The target is a YbjN domain-containing protein: MSKLDPFLEHLRFLGYEVQPDEQYVRAYHPTRWNLLVREFRGGVLFTTFLGGSAYAKQHPEAYLALINALNRGATVARFYADKDNDLVMEAYWPGPYDRESFAQFMDLWDEDTREHLVQQRDAPRFFE

The starting nanobody, numbered sequentially rather than by an antibody scheme, is: EVQLQESGGGLVQAGGSLRLSCAASGSISRYFEVGWYRQAPGKQREVVAVIVKGAPASYVDSVKGRFTISRDNAKNTVYLQMNSLKPEDTAVYYCNVHKWSVVEGEEWGKGTLVTVSS

All structures and binding effects here come from computation, not experiment.

The first trial, H98N, replaces a CDR3 histidine that rests against target Y28. The binder's predicted hold stays about as it was, so the parent sequence stands. The asparagine only grazes target Y28 and N34, which suggests that the histidine's contact is dispensable.

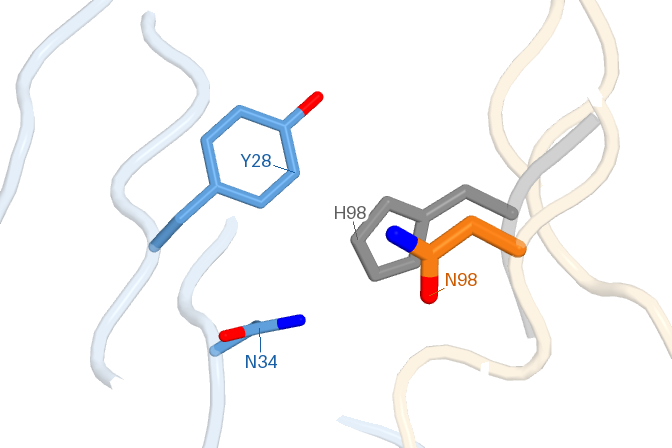
H98N beside target Y28 and N34, with the old side chain gray, the new one orange and target residues blue. The close-ups each come from a single predicted structure, whose polar contacts are dashed; the text follows the consensus of the predictions, so the two can differ.

In H98N+W100Y, the same replacement joins one at binder W100, which lies against target R26, N34, L35, L36 and F49. With both made, the binder is expected to bind worse. The tyrosine hydrogen-bonds to the target backbone at L35 and L36 but misses R26 and F49, so the smaller ring may bury too little here.

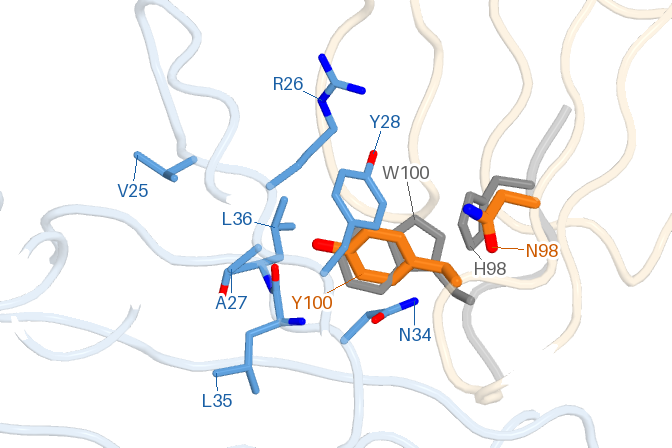
H98N+W100Y near target R26, Y28 and N34 to L36.

Next comes E33F+V50L+G54N+A55P. Binder E33 forms a salt bridge with target R26 and a hydrogen bond with Y28, while binder V50, G54 and A55 meet target R26, R38 (faintly) and Y24, respectively. The predicted verdict is a severely impaired binder. No reliable pose emerges; losing the glutamate's polar pairing is a plausible cause, but the trial does not isolate it.

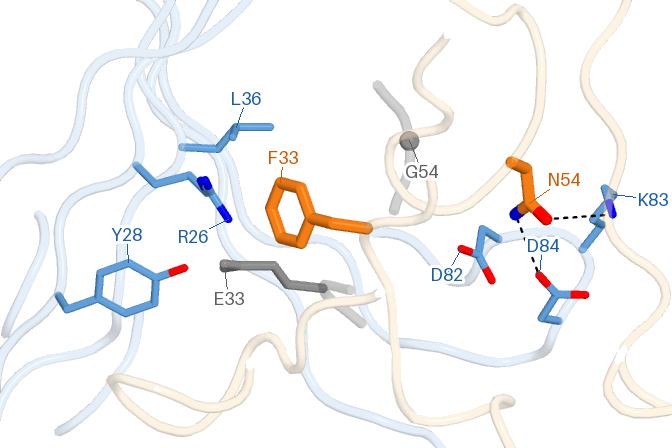
E33F+G54N with target R26, Y28, L36 and D82 to D84.

R30K+A55Y+P56S+H98N alters the binder's R30 salt bridge to target E128, its A55 and P56 contacts around target Q23 and Y24, and the histidine beside Y28. Computed binding improves, and this becomes the parent sequence. Binder K30 now pairs with target D86 and hydrogen-bonds to the backbone of G52 and D84. Binder Y55 covers target Q23, Y24, L36 and R38, and S56 hydrogen-bonds to Q23. Added burial and polar pairing probably help, though the credit cannot be divided.

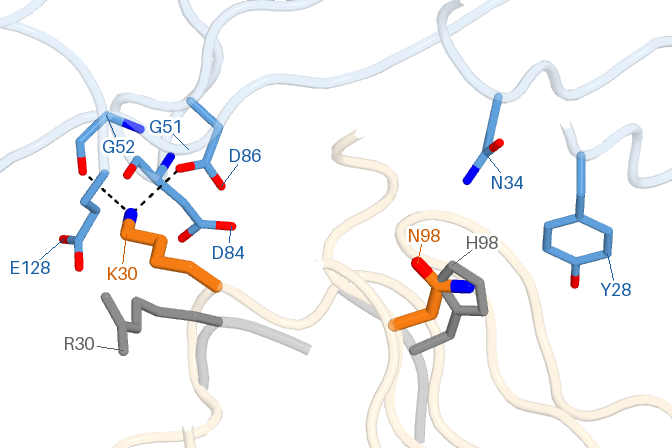
R30K+H98N with target Y28, N34, G52, D84, D86 and E128.

In A57V+S58E, the outgoing alanine skims target Q23 and the serine hydrogen-bonds to it. According to the prediction, the variant binds worse than the parent sequence. The glutamate contacts target D21 through Y24 but brings its negative charge close to E22, and repulsion likely outweighs the gain.

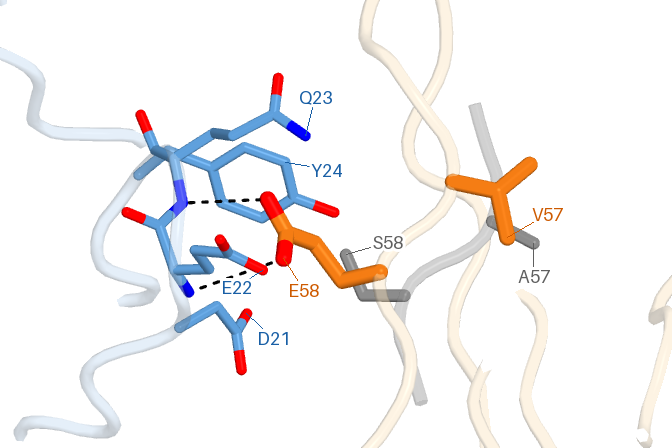
A57V+S58E beside target D21 to Y24.

V50L+S56R+A57V+V102F changes binder V50, against target R26, two residues beside target Q23, and V102, which has no lasting partner. With these in place, the modelled binder roughly matches the parent sequence, which is kept. Binder F102 reaches target T31, R32, W33 and R114, while S58 loses its bond to target Q23, so gains and losses may cancel.

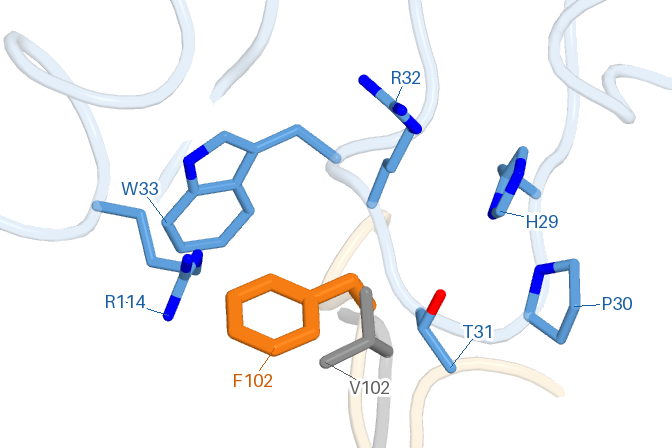
V102F near target T31, R32, W33 and R114.

S56P+W100F replaces the serine bonded to target Q23 and the tryptophan lying over target R26 and N34 to L36. It leaves the predicted hold essentially unchanged and is not kept. Proline makes a backbone hydrogen bond to target Y24, and phenylalanine covers Y28 and N34 to L36, apparently an adequate substitute.

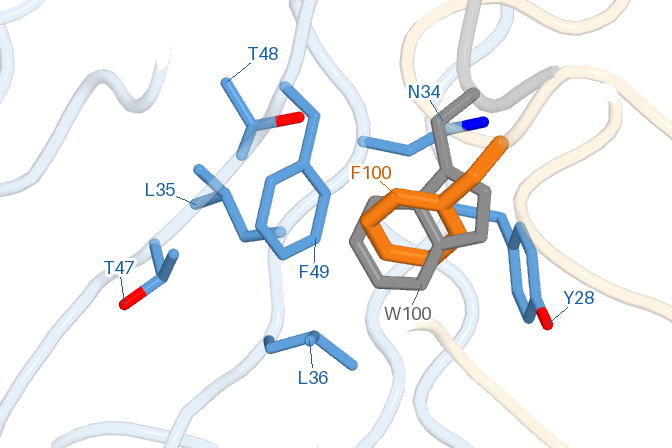
W100F among target Y28, N34, L35, L36 and F49.

K30F+K53N+Y55W+S101D replaces the lysines that between them pair with target D82, D84 and D86, the tyrosine bonded to target R38, and a serine grazing target N34. With all four made, the binder is expected to bind far worse. The model cannot place it with confidence. Removing positive charges opposite an acidic patch is the likeliest explanation, although the other replacements may contribute.

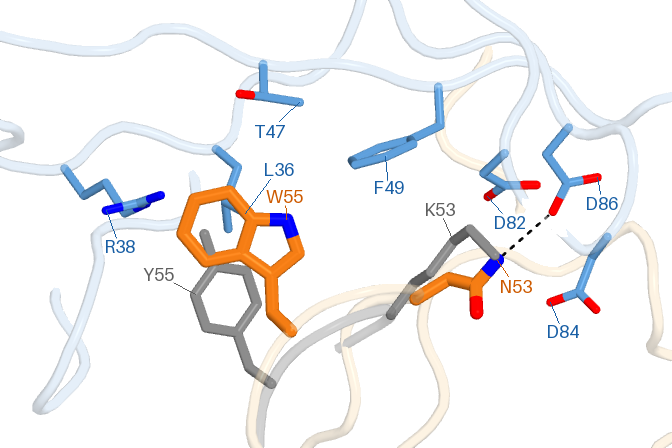
K53N+Y55W with target R38, F49, D82, D84 and D86.

In V50I+S56R+S58N+K99V, the valine being replaced touches target R26, both serines bond to Q23, and the lysine brushes F49 and E128. The computed verdict is an impaired binder. Binder N58 finds target D21 and Y24, but I50 makes only glancing contact, and the unchanged K30 loses its bonds to target G52, D84 and D86. That indirect loss may matter.

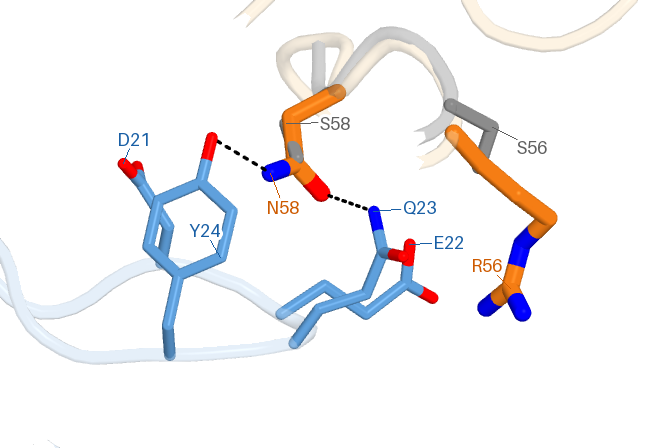
S56R+S58N beside target D21 to Y24.

W100Y is now tried alone, replacing the tryptophan over target R26 and N34 to L36. Predicted binding is about steady, and the tryptophan stays. Tyrosine retains only target N34 and L36, but binder N98 gains a hydrogen bond to N34. That bond, not seen in the earlier H98N+W100Y trial, may compensate in this background.

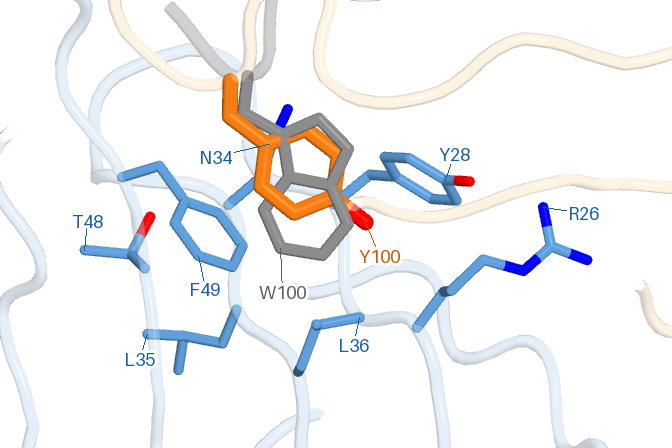
W100Y with target R26, N34, L36 and F49.

V102L lengthens a CDR3 side chain that has no consistent contact with the target. According to the prediction, the variant binds better, and it becomes the parent sequence. Leucine nestles against target R32, W33 and R114, probably burying itself against the indole and the arginines' aliphatic stems. The gain comes even though binder W100 loses touch with target R26.

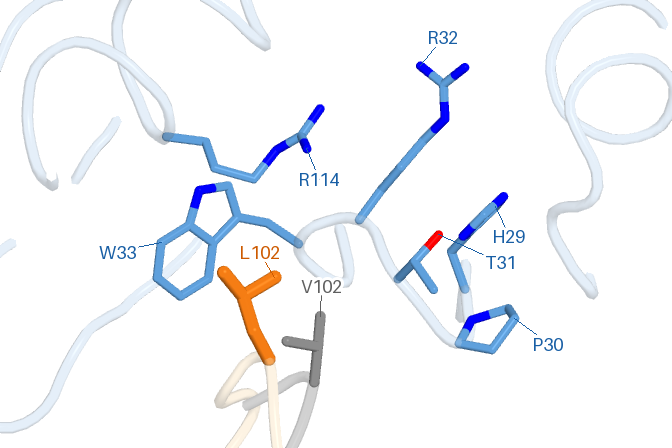
V102L near target R32, W33 and R114.

F32M+K53R+K99N+S101D replaces the phenylalanine against target F49, L50, G51 and D86, the lysine bridging target D82, D84 and D86, and two CDR3 residues with marginal contacts. With these in place, the binder is predicted to underperform the parent sequence. Methionine keeps only target F49, arginine only D86, and binder K30 again loses its polar bonds. Conserving the charge at position 53 seems insufficient to hold this network together amid the other replacements.

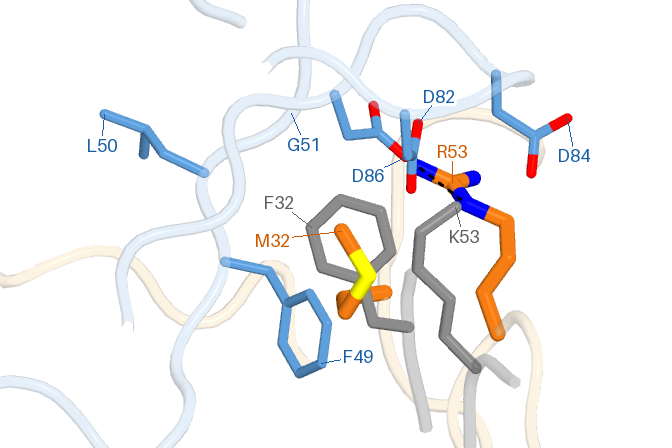
F32M+K53R with target F49 to G51, D82, D84 and D86.

Y55M+S58R exchanges the tyrosine spanning target Q23, Y24, L36 and R38, and the serine bonded to Q23. It leaves the predicted hold tighter, and both replacements are carried forward. Methionine preserves contact with target Y24, L36 and R38, while arginine keeps the Q23 bond and adds salt bridges to D21 and E22. Charge complementarity would also fit the earlier setback with glutamate here, though neither replacement at 58 is tested alone.

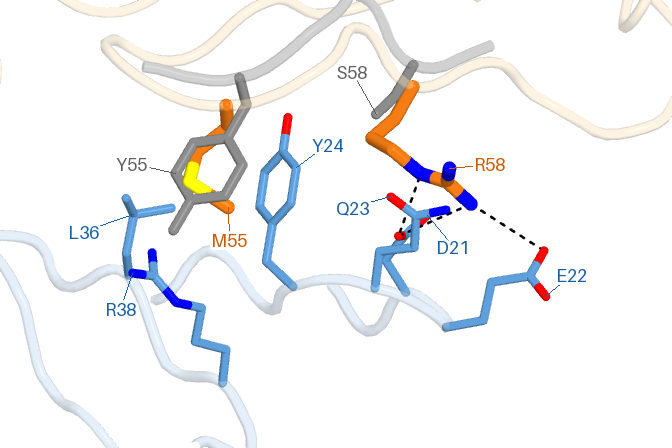
Y55M+S58R with target D21 to Y24, L36 and R38.

L102P replaces the leucine resting against target R32, W33 and R114. If it is made, the binder is expected to bind worse. Proline touches target T31, R32 and W33 but no longer R114, so its shorter reach, or its constraint on the backbone, may be responsible.

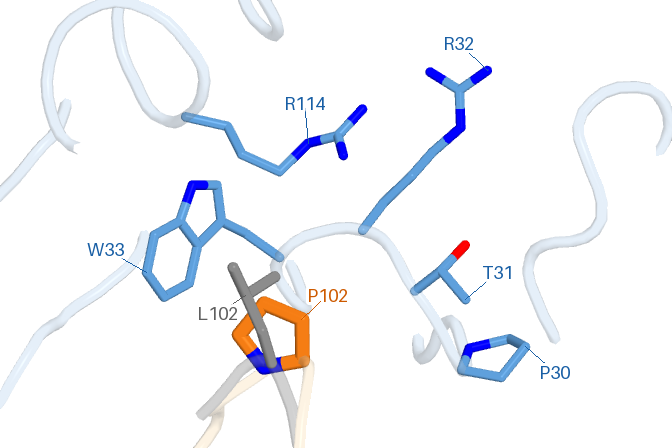
L102P beside target P30 to W33 and R114.

L102F puts an aromatic ring in place of that same leucine. The modelled verdict is a weaker binder. Phenylalanine keeps target R32, W33 and R114 and adds T31, so the contacts alone do not explain the loss; the flat, rigid ring may simply fit less well.

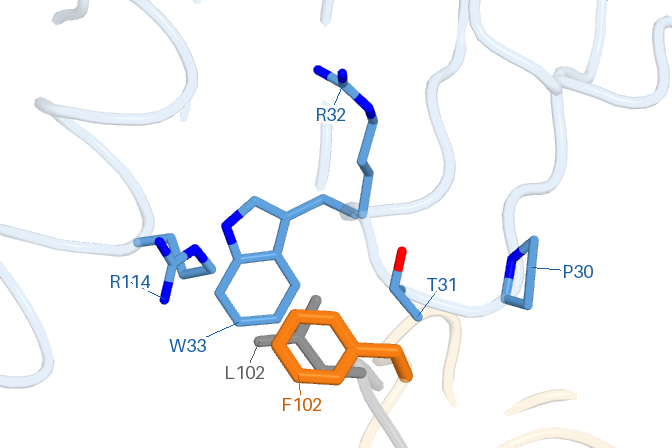
L102F beside target P30 to W33 and R114.

The best design is R30K+A55M+P56S+S58R+H98N+V102L, which has a confidently modelled interface and is predicted to bind far better than the start: EVQLQESGGGLVQAGGSLRLSCAASGSISKYFEVGWYRQAPGKQREVVAVIVKGMSARYVDSVKGRFTISRDNAKNTVYLQMNSLKPEDTAVYYCNVNKWSLVEGEEWGKGTLVTVSS

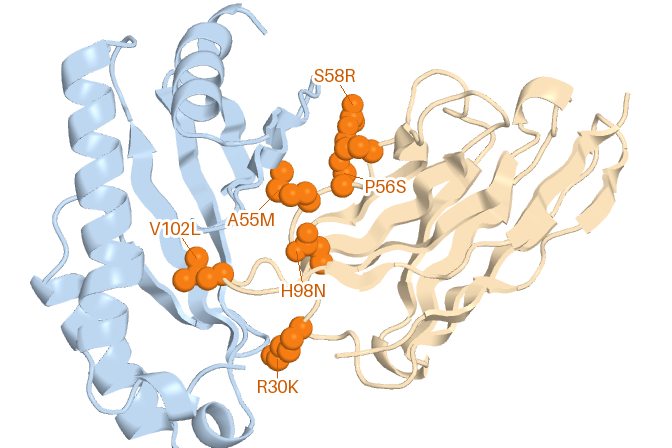
The final complex, with the target pale blue, the binder pale orange and side chains that differ from the start as orange spheres.

The predictions favor positive charge opposite both acidic patches on this target: binder K30 and K53 at target D82, D84 and D86, and binder R58, supported by K64, at target D21 and E22. They favor nonpolar cover from binder M55 over target Y24, L36 and R38, and an aromatic ring at 100 over target N34 to L36, where tryptophan is retained but smaller rings are sometimes tolerated. At binder 102, facing target R32, W33 and R114, leucine is preferred to valine, proline and phenylalanine, the most cleanly isolated gain. Binder F32, against target F49 to G51, and E33, paired with target R26 and Y28, also look worth keeping. On the less direct evidence of combined replacements, the things to avoid are an acid at binder 58, the loss of either lysine at 30 or 53, and changes elsewhere that pull K30 away from its partners.